Client: My target is RNA polymerase subunit sigma-24 from Chlorobaculum thiosulfatiphilum, possibly just one domain. How does my starting minibinder sit on it?

Target: MIEIKKTPMDLIDDIYSLAYWMTGNEKASNELVSTTCLNADLKAPETEVLKTFRECYLDAYGQSADLDIHETTENNGGLIESLRQWAADIKLSVLLSELTGMRHAQISDIIGKPVDTVRLWLFWGRKFFAHDNLMRASA

Starting design: SSSKLSSSETKKLLKIAAKLHKGYQQLEEVYLEIVDSDDEEDEELKEEMEELMEEIQDYMFEIEELIAN

Modelled complex:
């Protein structure tokens, strides 16, 4: 039995859910889903499409204006971009597990991290959701 | 309360978080070298390293939340 999505709409629904949780914004989610669909081969295995989703997210939200200015040379923004990618990958890993039920090996493949790293992130991930109550300004 | 961070404070915190992340990555590299070991001494070391890595991760997320607000 093949575990790939049979229709683009089924996969798009999964991607929309991930996009909404990753961005917290319906407009941003719609844009991210649209970009993913334009750049992905929706006939590929789900994990390949989700790799594209991850890349689209990081391109849109893993950078600041300073991080965008010079890809051609050394950039001190490389450290900051790496930090933002790391945070995004942890959040995405937890969401893939919680929302789509993916196994650790599939998540490892999508994120590009060793499976043991994914296991640690998922074990810690309940803290991420509990502590991602966000609102220091509203306290 | 108007306890928003200044631009200068934000840059300092972001640099601190980035350095912690680099240290976390180096620590994780060591952890991954021993993660498959069944040696009893390595099991205790793995647990201690997991706790340290978790603390660093928590600090990095807290710093990210400060900067985002």
């Amino acid at each position: 039995m093949i575990e790939i999505k049979k229709t683009p709409m089924d996969l798009i629904d999964d991607i929309y859910s991930l996009a909404y949780w990753m961005t917290g914004n319906e407009k941003a989610s719609n844009e991210l889903v649209s970009t993913t669909c334009l750049n992905a081969d929706l006939k590929a295995p789900e994990t390949e499409v989700l790799k594209t989703f991850r890349e689209c997210y990081l391109d849109a939200y893993g950078q600041s204006a300073d991080l965008d200015i010079h890809e051609t040379t050394e950039n001190n923004g490389g450290l900051i971009e790496s930090l933002r990618q790391w945070a995004a990958d942890i959040k995405l890993s937890v969401l893939l597990s919680e929302l789509t039920g993916m196994r650790h090996a599939q998540i490892s493949d999508i994120i590009g991290k060793p499976v043991d790293t994914v296991r640690l992130w998922l074990f810690w991930g309940r803290k991420f959701f509990a502590h991602d109550n966000l609102m220091r300004a509203s306290a | 309360s108007s306890s928003k961070l200044s631009s200068s404070e934000t840059k300092k915190l972001l640099k601190i978080a980035a350095k912690l992340h680099k240290g976390y990555q180096q620590l994780e590299e060591v952890y991954l070298e021993i993660v498959d070991s069944d040696d009893e001494e390595d099991e205790e070391l793995k647990e201690e390293m997991e706790e340290l890595m978790e603390e660093i991760q928590d600090y990095m997320f807290e710093i990210e939340e400060l900067i985002a607000n």

Consultant: The 69-residue binder has two main helices and no reliable predicted placement. Every structure and effect on binding here is computed rather than measured.

Client: What about binder mutations Ala17Asp + Glu54Pro, one in each helix?

Consultant: Neither original residue has a definable contact. The mutant underperforms in silico and remains unplaced. Proline can disrupt helices, but no contacts explain the result.

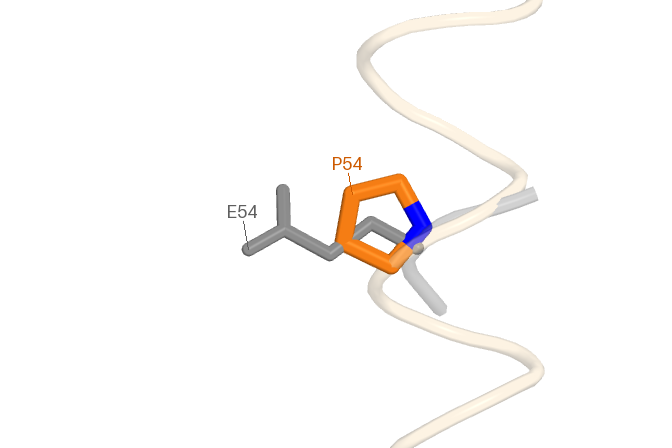
Glu54Pro, with the old binder laid onto the new pose, has the old side chain gray and the new orange, with no target residue (otherwise blue) close enough to draw. Only one of the repeated predictions is pictured each time, with dashes for its possible hydrogen bonds; a bond that most other predictions lack is treated as absent in the text.

Client: Glu54Met + Phe61Tyr + Glu64Gln?

Consultant: These second-helix positions have no assignable partners. Predicted binding is weaker, and the placement is too uncertain to say why.

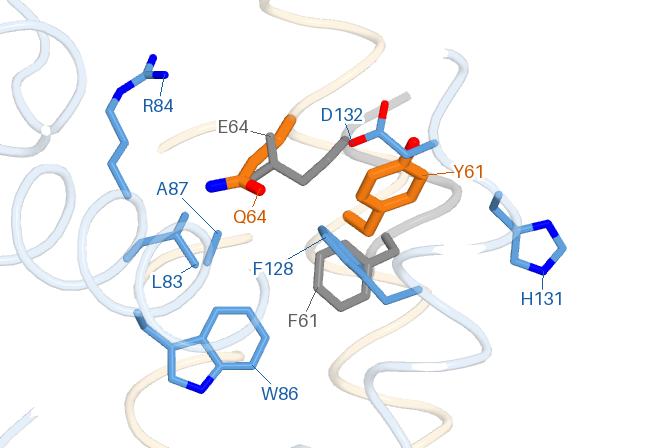
Phe61Tyr and Glu64Gln with target residues including Arg84, Trp86 and Phe128.

Client: Tyr24Leu + Leu66Gln + Asn69Leu?

Consultant: They lie in the first helix, second helix and tail, respectively, without known contacts. The mutant comes out behind in the prediction, again with no dependable interface.

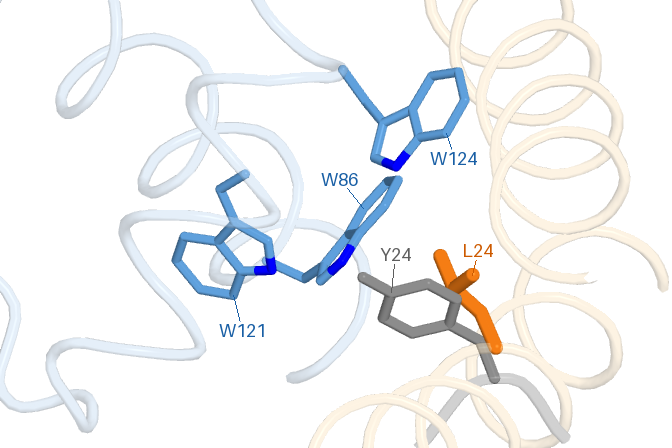
Tyr24Leu with target Trp86, Trp121 and Trp124.

Client: Ala18Met + Glu64Tyr?

Consultant: Each helix gets a larger side chain where contacts are undefined. This underperforms the start in silico, and the binder still does not settle.

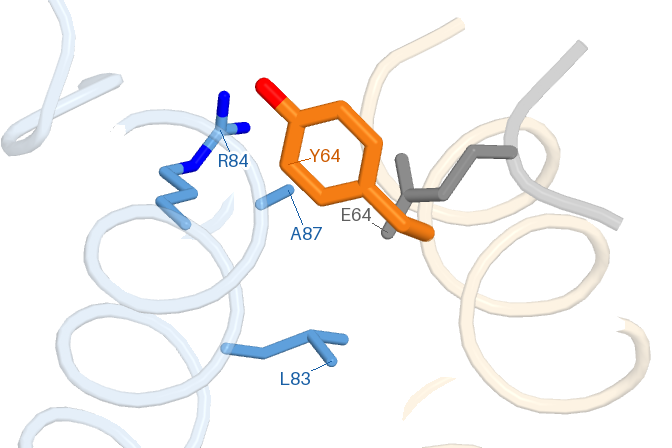
Glu64Tyr with target Leu83, Arg84 and Ala87.

Client: Tyr31Trp + Gln57Ser?

Consultant: Again one per helix, with no established partners. Predicted binding is far stronger, making this the incumbent. The binder now docks, with Trp31 against target Asp116, Thr117 and Leu120, and Ser57 against target Trp86 and Trp124. The larger ring may add buried surface while serine makes room for the target's tryptophans, though neither mutation is isolated.

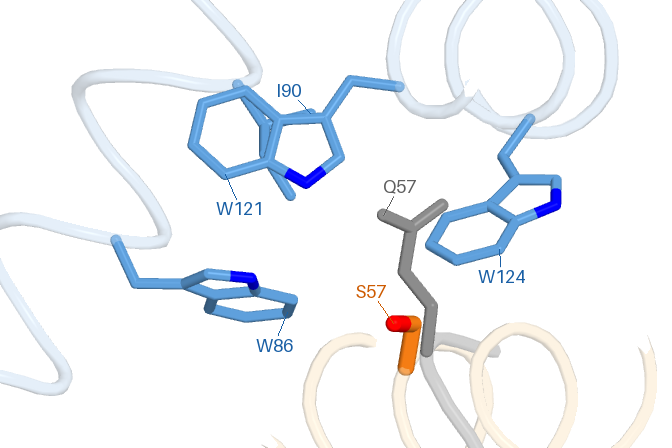
Gln57Ser with target Trp86, Ile90, Trp121 and Trp124.

Client: Lys11His + Leu14Phe + Glu50Lys?

Consultant: Lys11 grazes target Asp66 and Leu67, Leu14 rests on that leucine, and Glu50 meets target Leu120. The mutant falls behind the incumbent in the prediction. His11 has no lasting contact, Lys50 keeps its partner, and Phe14 moves to target Ile80 and Arg84. The binder shifts and Trp31 loses target Thr117, perhaps to accommodate phenylalanine.

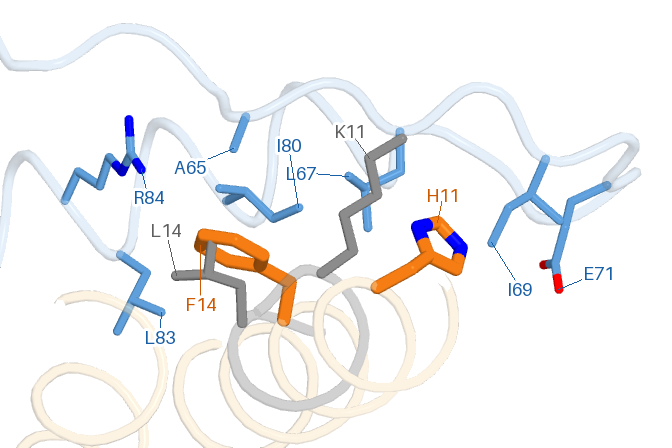
Leu14Phe and Lys11His with target residues including Leu67, Ile80 and Arg84.

Client: Phe61Gln + Glu64Trp?

Consultant: Phe61 nestles among target Trp86, Ile90, Phe128 and Phe129, while Glu64 brushes target Leu83 and Ala87. Predicted binding is much weaker, and the placement becomes unreliable. Glutamine probably suits that oily patch poorly, and tryptophan may crowd its neighbors.

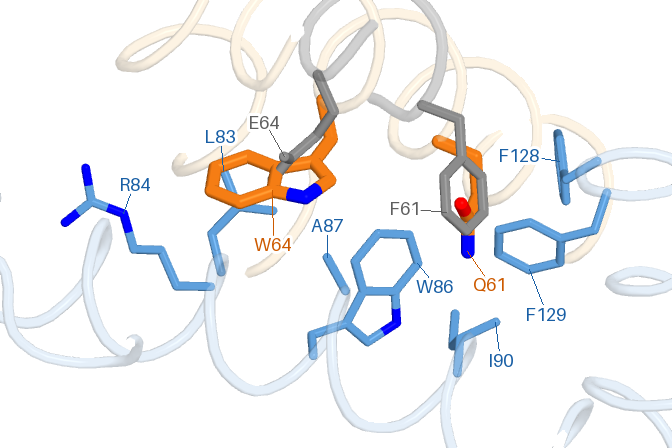
Phe61Gln and Glu64Trp with target residues including Leu83, Trp86 and Phe128.

Client: His21Met + Gly23Ala + Phe61Leu?

Consultant: His21 lies against target Ser82, Leu83 and Trp86, Gly23 has no regular partner, and Phe61 occupies the oily patch. This outperforms the incumbent in silico and replaces it. Met21 keeps histidine's partners, Ala23 stays clear, and Leu61 retains target Trp86 and Phe128. Binder Tyr24 gains a hydrogen bond to target Trp86, though binder Glu28 loses one to target Thr117. Better hydrophobic fit or alanine's helix preference could be responsible.

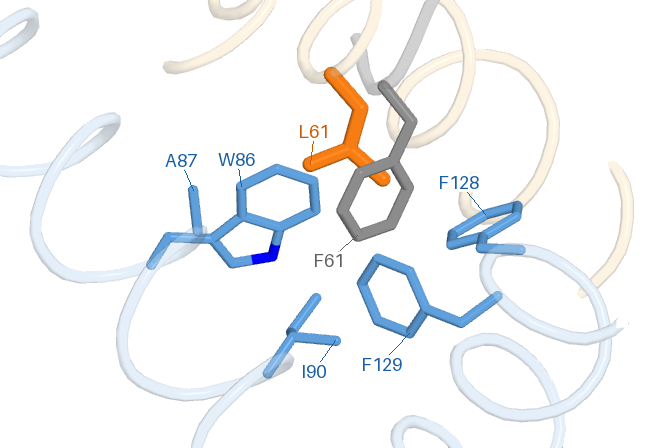
Phe61Leu with target residues including Trp86, Ile90 and Phe128.

Client: Leu14Glu + Glu28Gln + Ser57Tyr?

Consultant: Leu14 contacts target Leu67, Ile69 and Ile80; Glu28 skims target Thr117; Ser57 fits against target Trp86, Trp124 and Phe128. The mutant comes out far behind in the prediction, with no trustworthy docking. Charge among hydrophobic residues, or a ring in serine's tight space, could explain it.

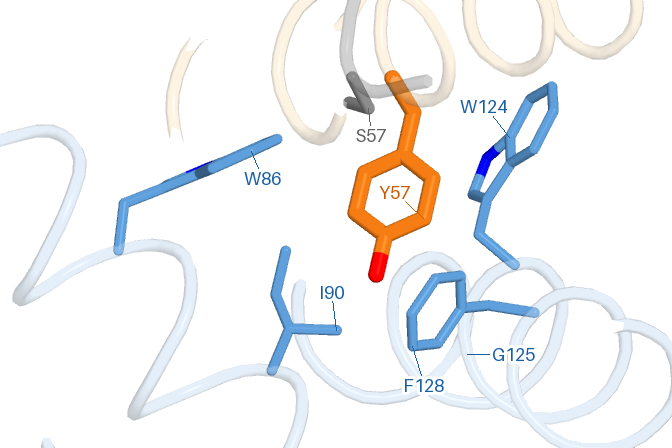
Ser57Tyr with target residues including Trp86, Trp124 and Phe128.

Client: Lys15Arg + Met21Val + Leu32Arg?

Consultant: In the first helix, Lys15 brushes target Asn76, Met21 covers target Ser82, Leu83 and Trp86, and Leu32 meets target Pro114. In silico, this underperforms badly. The binder shifts, both arginines make little contact, and Val21 touches target Leu79 and Leu83, apparently too short to reach the tryptophan.

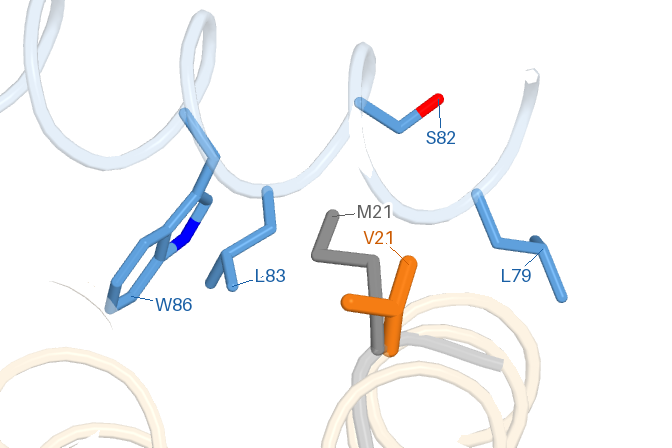
Met21Val with target Leu79, Ser82, Leu83 and Trp86.

Client: Lys22Arg + Glu54Leu + Glu64Gln?

Consultant: Lys22 leans on target Leu79. Glu54 lies along target Trp124 and Phe128 and forms a salt bridge with target Lys127. Glu64 grazes target Leu83 and Arg84. Predicted binding is far weaker. Arg22 loosens and Gln64 remains marginal. Leu54 keeps the aromatic contacts but cannot pair with lysine, a plausible cost, and binder Tyr24 also loses target Trp86.

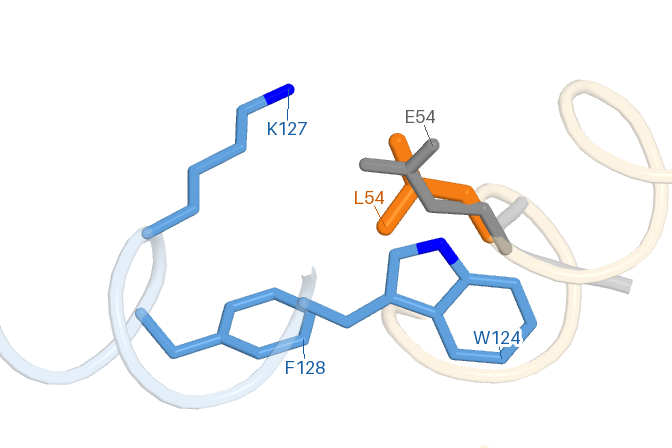
Glu54Leu with target Trp124, Lys127 and Phe128.

Client: Ala18Asn + Asp58Asn + Leu61Ala?

Consultant: Ala18 sits against target Asn76 and Leu79, Asp58 against target Phe128, and Leu61 against target Trp86 and Phe128. The prediction puts this well behind. Asn18 keeps only the leucine, while Asn58 and Ala61 make glancing contact. Alanine likely leaves the aromatic patch underfilled.

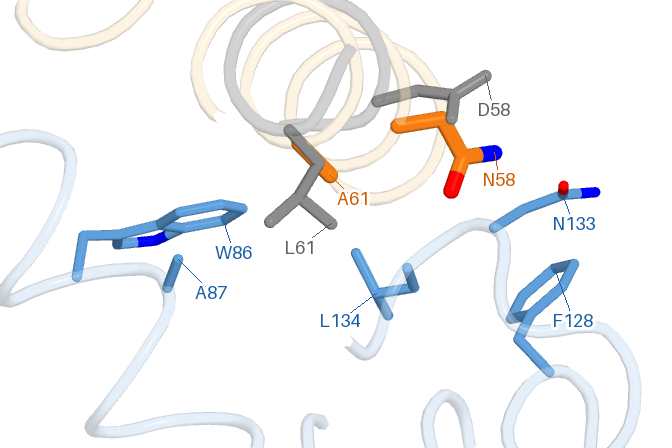
Leu61Ala and Asp58Asn with target residues including Trp86, Ala87 and Phe128.

Client: Lys15Gln + Met21Phe + Leu61Lys?

Consultant: Lys15 is peripheral, near target Asn76, while Met21 and Leu61 both touch target Trp86. The mutant underperforms by a wide margin in silico. Gln15 disengages, Phe21 keeps methionine's partners, and Lys61 trades the tryptophan for target Phe129. Binder Tyr24 loses its hydrogen bond to that tryptophan. Charge among aromatics may be costly, as may the stiffer ring.

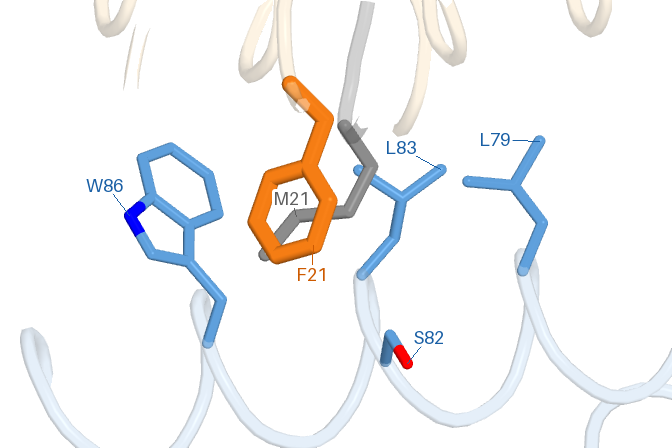
Met21Phe with target Leu79, Ser82, Leu83 and Trp86.

Client: Thr10Ile + Ile67Leu + Ala68Tyr?

Consultant: These sit near the binder's ends, where only Ile67 even grazes the target, at target Leu67. Predicted binding is stronger, so all three carry into a new incumbent. Ile10 brushes that target leucine, binder Leu67 settles against it, and Tyr68 touches both it and target Arg84. Together they seem to extend the hydrophobic interface.

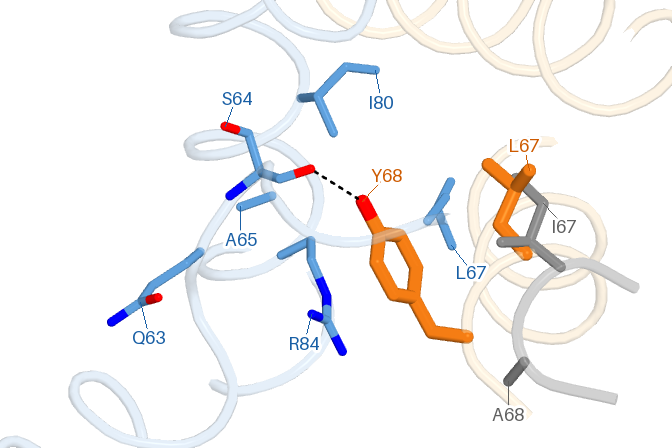
Ala68Tyr and Ile67Leu with target residues including Leu67, Ile80 and Arg84.

Client: Leu32His + Tyr59Arg?

Consultant: Leu32 skims target Pro114 and Thr117, and Tyr59 has no steady partner. This comes out far behind in the prediction. His32 actually gains closer contact with the proline and a hydrogen bond to the threonine, while Arg59 stays clear. Binder Met21 loses target Leu79, but the contacts hardly explain such a drop.

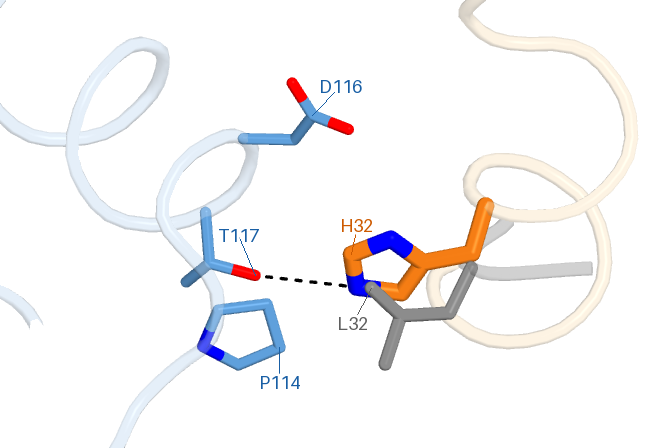
Leu32His with target Pro114, Asp116 and Thr117.

Client: Ser2Ala + Lys11Arg + Gln25Asp?

Consultant: Ser2 is free in the opening loop, Lys11 now forms a salt bridge with target Glu71, and Gln25 brushes target Leu79 and Ser82. Predicted binding is much weaker. Ala2 and Asp25 stay clear, and Arg11 loses the bridge despite its charge. Binder Leu14, Met21 and Lys22 also shed contacts, suggesting a loosened first helix.

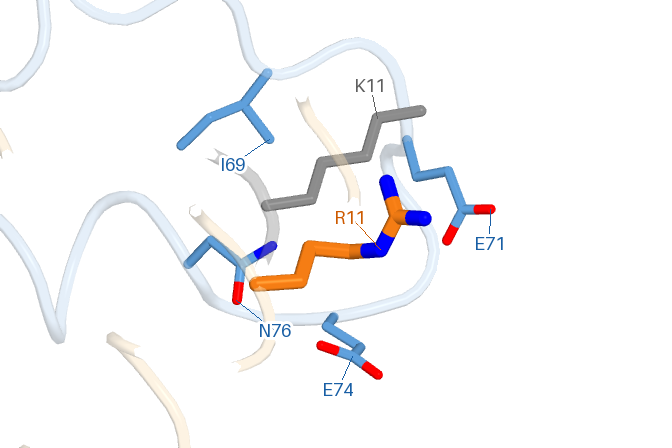
Lys11Arg with target Ile69, Glu71, Glu74 and Asn76.

Client: Met21Lys + Met60Tyr + Tyr68Phe?

Consultant: Both methionines touch target Leu83 and Trp86, and Tyr68 meets target Leu67 and Arg84. The mutant underperforms heavily in silico. Lys21 hydrogen-bonds to target Ser82 and Tyr60 additionally reaches target Ala87 and Phe128, but Phe68 disengages and binder Tyr24 loses its bond to target Trp86. Added charge and bulk may disturb the center.

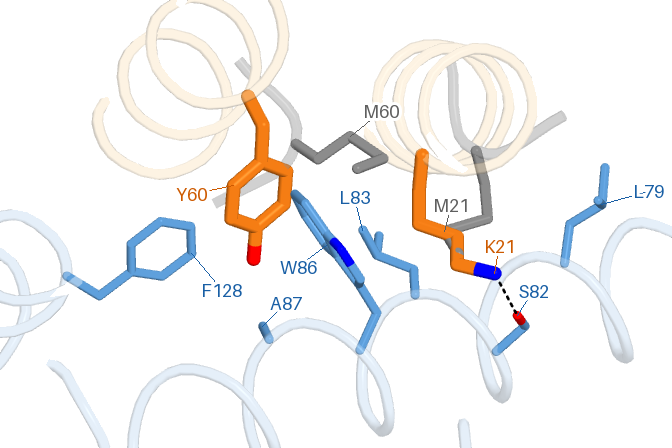
Met21Lys and Met60Tyr with target residues including Ser82, Leu83 and Trp86.

Client: Which design is best overall?

Consultant: The incumbent, carrying Thr10Ile + His21Met + Gly23Ala + Tyr31Trp + Gln57Ser + Phe61Leu + Ile67Leu + Ala68Tyr. Its modelled interface is confident, and its predicted binding is far stronger than the start's.

Final design: SSSKLSSSEIKKLLKIAAKLMKAYQQLEEVWLEIVDSDDEEDEELKEEMEELMEEISDYMLEIEELLYN

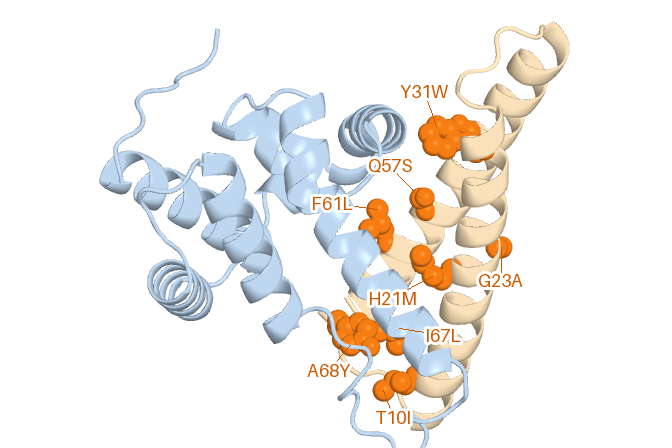
The final complex, target pale blue and binder pale orange, with side chains that differ from the start as orange spheres.

Client: So what does this target want?

Consultant: The predictions favor hydrophobic cover around target Leu83, Trp86, Trp124 and Phe128: flexible Met21 and Met60, medium-sized Leu61 and small Ser57, with Tyr24 hydrogen-bonding to target Trp86 and Trp121. At one end, binder Trp31 covers target Thr117 and Leu120. At the other, binder Leu14, Leu67 and Tyr68 surround target Leu67. Binder Lys11, Glu54 and Glu64 pair with target Glu71, Lys127 and Arg84, respectively.

They disfavor charge at binder positions 14, 21 and 61, shrinking to valine at 21 or alanine at 61, bulk at 57, and breaking those salt bridges. Since the mutations came in groups, each preference remains an inference.